A tryptophan beside a run of basic residues is the landmark of this site, on Immunity protein 50 from a Lachnospiraceae bacterium. Proteins of this kind typically protect a cell from a toxin.

Target sequence: MLADINKKIIETDYCDKEVLGFVSDFFGDEITIFIDIDGEKCWKISFLMCSHVQYDTDAAWGWRKKVSLVRNMNKQQLGYYCQEISVMENTEAEGFYDVHFDLSIITGYLTCKDIVFEQVSSRQINKFWEMN

That tryptophan is W63. With W61 it forms a greasy, aromatic patch, with R64, K65 and K66 following directly. Around the patch lie acidic residues (D13, D16, E84, D102) and polar ones (N74, Q76, Q77, Q83). The binder is a small three-helix protein.

Starting binder sequence: GKLKSPEDKAHFDAVLGEALRIQNRLKHMAKSGDAESAAAFKELNAHMKKHFSGMDPKTYDVNIAAFKELMALVDKYAPLAEAGLQKAKAKPRQ

The two are predicted to dock like this:
Amino acid sequence: MLADINKKIIETDYCDKEVLGFVSDFFGDEITIFIDIDGEKCWKISFLMCSHVQYDTDAAWGWRKKVSLVRNMNKQQLGYYCQEISVMENTEAEGFYDVHFDLSIITGYLTCKDIVFEQVSSRQINKFWEMN
Amino acid sequence: GKLKSPEDKAHFDAVLGEALRIQNRLKHMAKSGDAESAAAFKELNAHMKKHFSGMDPKTYDVNIAAFKELMALVDKYAPLAEAGLQKAKAKPRQ
Repeated sequence: MLADINKKIIETDYCDKEVLGFVSDFFGDEITIFIDIDGEKCWKISFLMCSHVQYDTDAAWGWRKKVSLVRNMNKQQLGYYCQEISVMENTEAEGFYDVHFDLSIITGYLTCKDIVFEQVSSRQINKFWEMN
Repeated sequence: GKLKSPEDKAHFDAVLGEALRIQNRLKHMAKSGDAESAAAFKELNAHMKKHFSGMDPKTYDVNIAAFKELMALVDKYAPLAEAGLQKAKAKPRQ
């Protein structure tokens, strides 16, 4: 229910938290956002049964240039911080949710059937900046 | 000049990370209509674009004067970003 989802969103305390991952799986049927808690644990927010996914990203964001690949940056240079996660009931598809997310450099919208919140160990996430 | 020690590199990365966090909070507040945050964002963003854009993240060839100025800007605008963060945290009642 929307009220339960909103309670979980508040519990994440997402404002200005580092984004540790943004993942699309199963041809976009599932979108996952990972948001740091304390360096040891993070929130895994899964958007399931997606019927619409749209987002922009920006290779020219802020101070970086096109030749500075994100895969080559260390954690402190990334600049992905969660600014907004908001959820509304979809007015046309009963039982679906419309989600707006602002992860600073990535902003977008999706529509999905279910939203699952889990706290997981940050060590479970493939962090490319640690693989150098 | 190139930063040589691991300590100097870590310090630069920490300041850069804080500057990026502050910049993003100020930008978000500017989207909500806060003129002070918009002006602060423009100043910080312009400084970073001027002196750090295109920097190779692996070489640490850093303009030291510009780095000191970045630290000063972070100190200057951290309180404004903190106020914006607290406002954002106080907002959501669903």

In the starting model, the binder's L16, L20, M48, K49 and S53 all rest against W63. Its R21 and R25 form salt bridges with the target's D16, its K89 does so with the target's D13, and its N24 sits by W61. Every structure and every verdict on binding here is computed from models, not measured. Each mutant is compared with the template, the best design so far.

The first mutant carries R21Q, in the binder's first helix, and its computed binding goes down. In the template, R21 makes a salt bridge with the target's D16 and touches Y81. Q21 still reaches both, with a hydrogen bond to the backbone of D16, but it has no charge to offer an acidic partner, which probably accounts for the loss. The template stays.

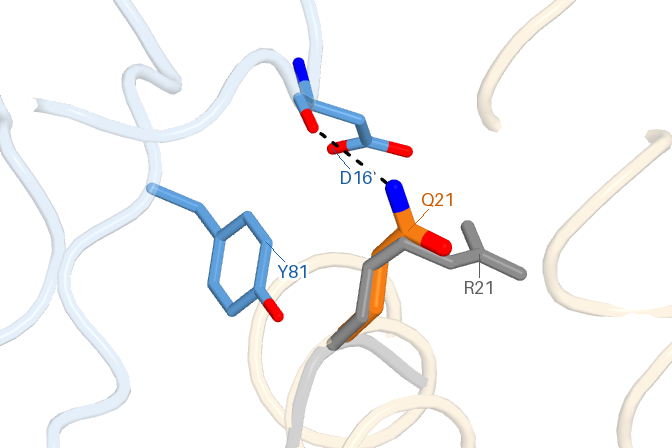
R21Q beside the target's D16 and Y81, with the old side chain in gray, the new one in orange and the target in blue. Only one of the repeated predictions is pictured each time, with dashes for its possible hydrogen bonds; some don't hold up in repeat predictions, and the text doesn't count them.

The next mutant combines R25K/H28K/P57A, two replacements in the first helix and one in a loop. Predicted binding is sharply reduced, and the template is kept. R25 forms a salt bridge with D16, H28 lies against Q83, and P57 touches M73 while its backbone hydrogen-bonds to Q77. The mutant's model is too uncertain to show what replaces these contacts. Lysine keeps the positive charge at 25, so charge alone does not explain the drop, and the three changes cannot be separated.

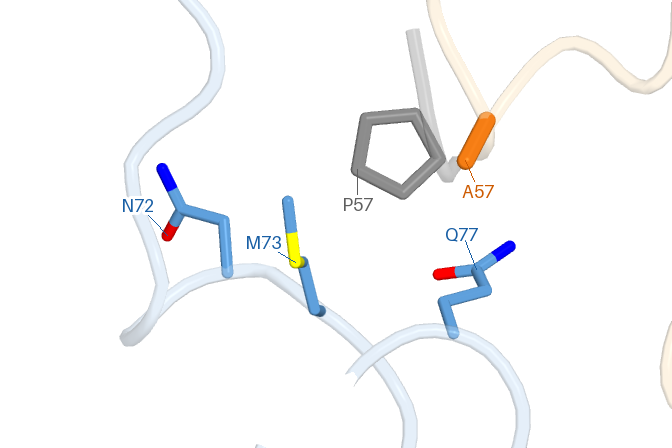
P57A, laid onto the earlier design's pose, near the target's N72, M73 and Q77.

D13E/R21L/N24D follows, all in the first helix, and it is expected to hurt badly; the template does not change. The binder's D13 hydrogen-bonds to N74 and Q77, R21 pairs with D16, and N24 sits against W61 and S104 while its side chain bonds to the backbone of G79. No reliable placement is predicted for the new side chains. Leucine cannot pair with D16, a likely part of the problem, though the other two changes may matter as much.

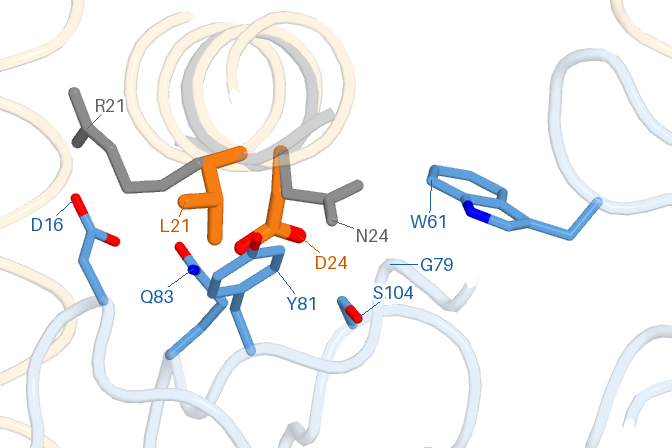
N24D and R21L, laid onto the earlier design's pose, near the target's D16, W61, G79, Y81, Q83 and S104.

Next is F52M, in the second helix, and it leaves predicted binding about unchanged. F52 only grazes W63, and so does M52. The neighboring L20 loses its contact with W63, yet the result hardly moves. One nonpolar side chain has taken the place of another at a light contact, which fits so small an effect. The template is retained.

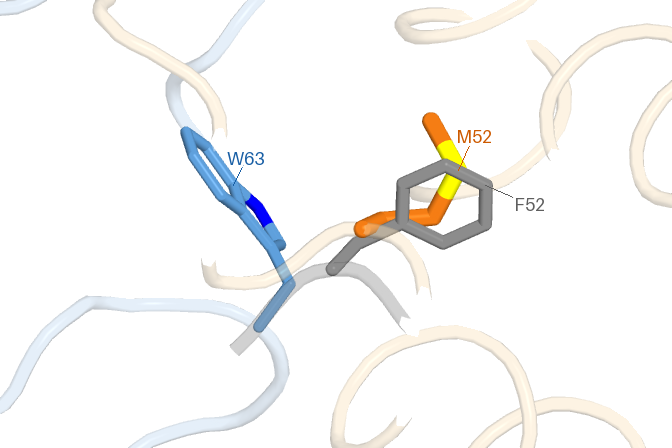
F52M next to the target's W63.

The mutant N24H/R25N/M55Q changes two neighbors in the first helix and a loop residue. Computed binding goes down a long way, so the template remains. N24 touches W61 and S104 and bonds to the backbone of G79, R25 pairs with D16, and M55 has only slight contact with S68 and Q77. The model gives no trustworthy position for the replacements. R25N removes a positive charge facing D16, a plausible cause, but this mutant cannot say which change does the harm.

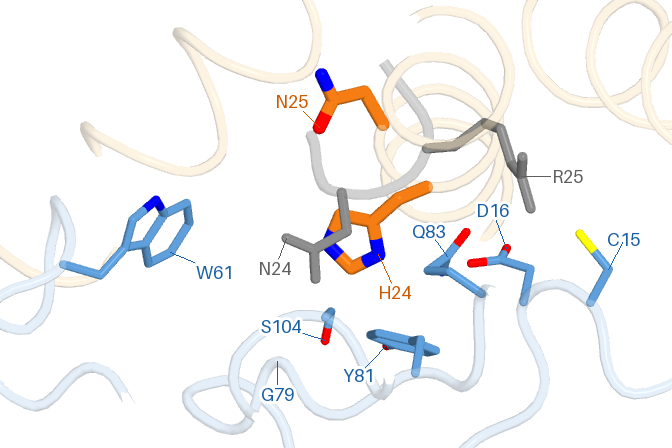
N24H and R25N near the target's C15, D16, W61, G79, Y81, Q83 and S104.

R21P/L85F/A88L comes next, with one replacement in the first helix and two in the third. It is expected to hurt severely, and the template stands. R21 holds D16 and touches Y81, L85 lies on C15 and D16, and A88 just meets C15. No dependable pose is available for comparison. Proline fits poorly inside a helix and also removes the charge, so R21P is a reasonable suspect, though not an isolated one.

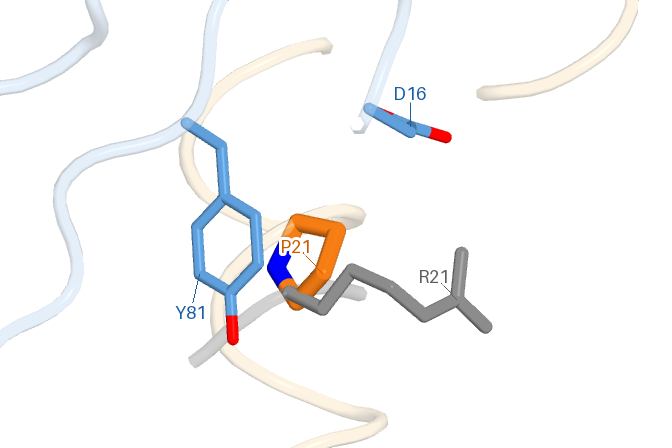
R21P near the target's D16 and Y81.

In D13N/R21Y/A88V, two replacements fall in the first helix and one in the third. Predicted binding is much reduced, and the template is carried on. The binder's D13 bonds to N74 and Q77, R21 pairs with D16, and A88 has a slight contact with C15. The new contacts cannot be read with any confidence. Tyrosine is large enough to make contact but lacks arginine's positive charge, which may be part of the cost.

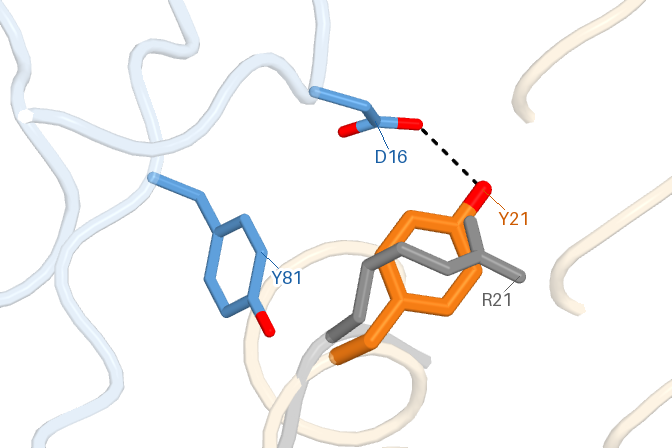
R21Y near the target's D16 and Y81.

The single replacement Q23I, in the first helix, leaves computed binding roughly where it was. Q23 makes only slight contact with W61, whereas I23 rests firmly against it. A nonpolar side chain beside a tryptophan sounds like a gain, but the contacts do not explain why none appears. The template is unchanged.

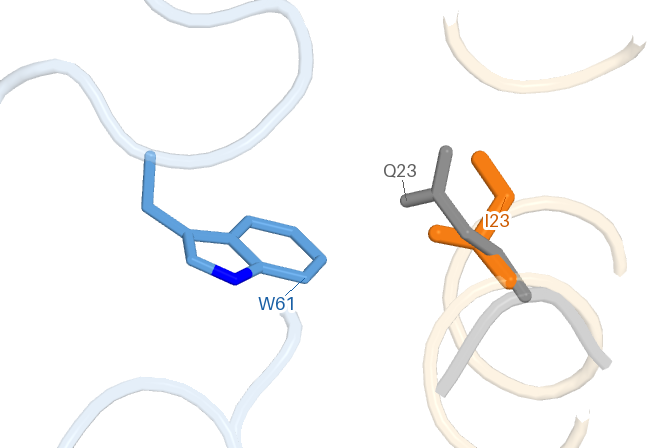
Q23I next to the target's W61.

N24H now appears alone, in the first helix, and predicted binding is improved. H24 keeps what N24 had: contact with W61 and S104, and a side-chain hydrogen bond to the backbone of G79. In addition, its own backbone now hydrogen-bonds to Q83. Histidine is both aromatic and polar, which probably suits a spot between a tryptophan and polar groups. This mutant becomes the template.

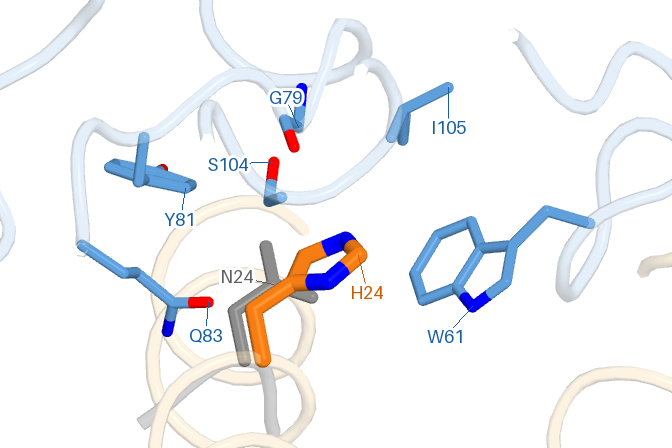
N24H among the target's W61, G79, Y81, Q83, S104 and I105.

On that new template, D13E/K49R/K89Y alters one residue in each helix, and computed binding goes down. E13 still touches Q76 but loses the hydrogen bond to N74. R49 gains W63 and a bond to the backbone of G62, and Y89 hydrogen-bonds to the target's D13. Meanwhile, L16 and L20 lose contact with Q77. With gains and losses mixed, the contacts do not settle which replacement is to blame. The template stays as it is.

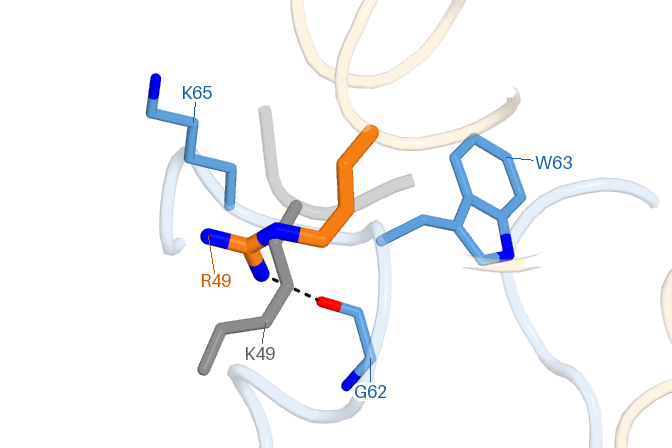
K49R near the target's G62, W63 and K65.

H24W/R25N/F52W places two replacements in the first helix and one in the second. It is expected to hurt a great deal, and the template holds. H24 links W61, S104, G79 and Q83, R25 pairs with D16, and F52 rests on W63. The mutant's interface is not predicted reliably. Tryptophan is bulkier than histidine and asparagine is uncharged, so crowding and lost charge are both possible reasons.

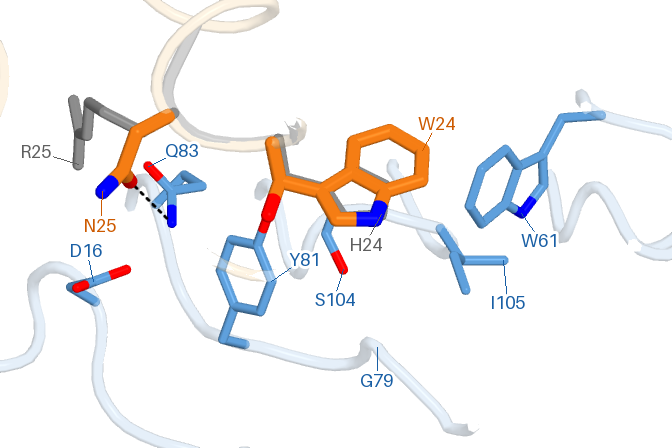
H24W and R25N near the target's D16, W61, G79, Y81, Q83, S104 and I105.

S53G, a loop replacement, leaves predicted binding about the same. S53 touches W63; G53 has no side chain to do so, but its backbone hydrogen-bonds to the backbones of K65 and K66. M55 also loses its contact with W63. The new bonds may offset the lost contacts. The template is kept.

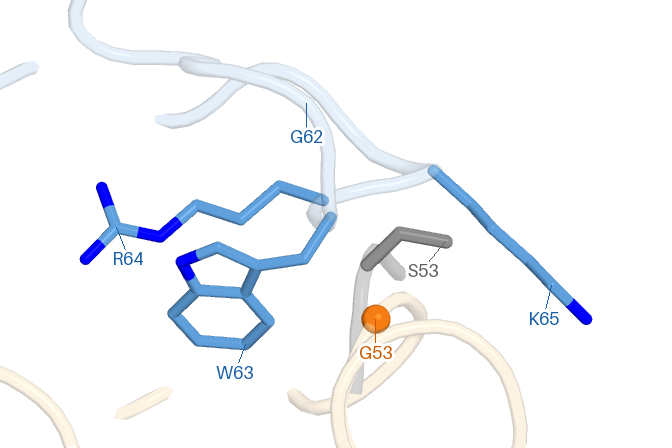
S53G near the target's G62, W63, R64 and K65.

F12L/L20F/P92L puts two replacements in the first helix and one in the third, and computed binding goes up. F12 barely meets Q77, and L12 has no steady contact. L20 touches W61, Q77 and G79, while F20 covers these plus W63 and Q76. P92 touches nothing steadily, but L92 reaches I10 and Y14. Larger nonpolar contact is a likely reason, though the share of each replacement is unknown. This mutant is the new template.

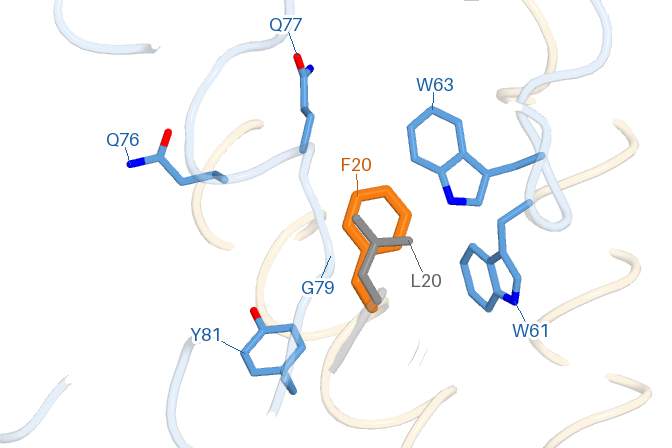
L20F against the target's W61, W63, Q76, Q77, G79 and Y81.

D13N/H28R/K49E follows, with two replacements in the first helix and one in the second. Predicted binding is improved, so this mutant becomes the template. N13 adds a hydrogen bond to Q76. H28 only touches Q83, whereas R28 also forms salt bridges with E84 and D102. E49 pairs with K65, which K49 does not. Y60 loses its bond to N74. Better-matched charges probably help, but the three changes are not tested apart.

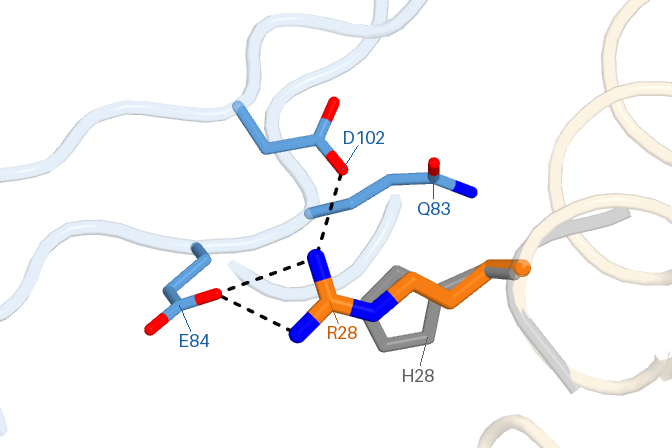
H28R near the target's Q83, E84 and D102.

In F20L/E49K/G54D, the first two replacements restore earlier residues and the third is in a loop. Computed binding goes down, and the template is retained. F20 spans W61, W63, R64, Q77, L78 and G79; L20 keeps only W63. K49 still touches G62 and W63 but loses the salt bridge with K65. G54 has a slight contact with K66, and D54 has none that lasts. Less aromatic surface and a lost charge pair are both plausible causes.

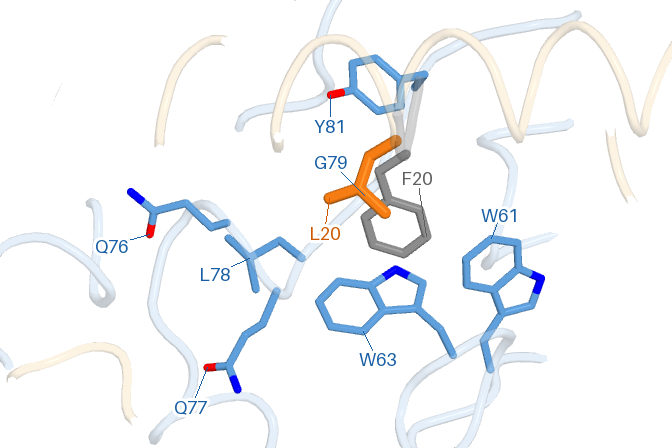
F20L near the target's W61, W63, Q76, Q77, L78, G79 and Y81.

F20Y/K89L/Q94K changes one residue in the first helix, one in the third and one near the binder's end. It is expected to hurt, and the template stands. Y20 keeps most of F20's contacts but loses R64. L89 still touches C15 but cannot form K89's salt bridge with the target's D13. K94 only brushes I10. The missing charge pair is a likely contributor, though F20Y may share the blame.

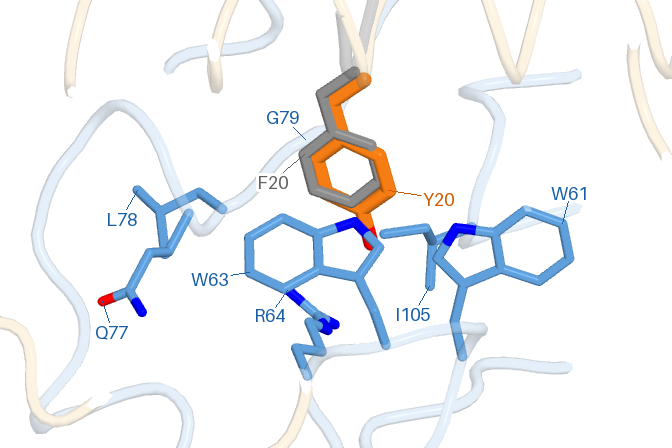
F20Y near the target's W61, W63, R64, Q77, L78, G79 and I105.

The best design is therefore the D13N/H28R/K49E mutant, which also carries N24H and F12L/L20F/P92L. Its predicted binding is far better than the starting design's.

Final binder sequence: GKLKSPEDKAHLNAVLGEAFRIQHRLKRMAKSGDAESAAAFKELNAHMEKHFSGMDPKTYDVNIAAFKELMALVDKYAPLAEAGLQKAKAKLRQ

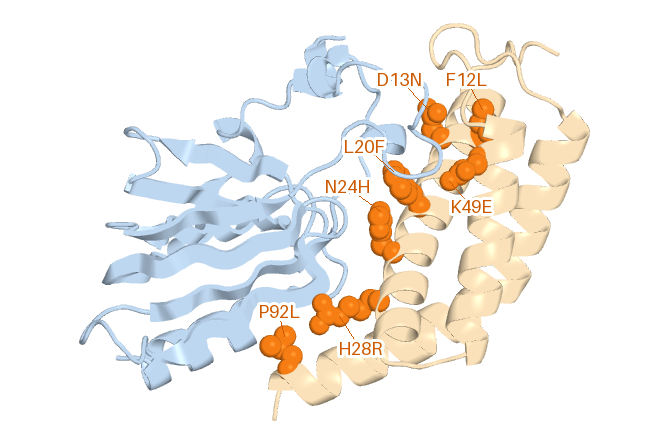
The whole final complex, with the target in pale blue, the binder in pale orange and the side chains that differ from the start as orange spheres.

The predictions favor a binder whose first helix carries most of the interface. Position 20 faces the tryptophans and seems to want a large aromatic side chain: phenylalanine arrives with a gain, while leucine and tyrosine each come with a loss, always in company. Position 24 suits histidine, the one gain here that a single replacement isolates.

Charge should match the target's. Near D16, arginine at 21 is the safest choice, since even glutamine alone costs binding. Arginine at 25 also looks worth keeping, though it is only ever changed alongside others. Arginine at 28 suits E84 and D102, glutamate at 49 suits K65, and lysine at 89 suits the target's D13, all with the same caution about combined changes. Leucine at 92 may add useful nonpolar contact with I10 and Y14.

What to avoid, on this evidence, is giving up positive charge opposite D16 or trimming the aromatic contact at 20. Positions 23, 52 and 53 look more forgiving, as the single replacements tried there change little.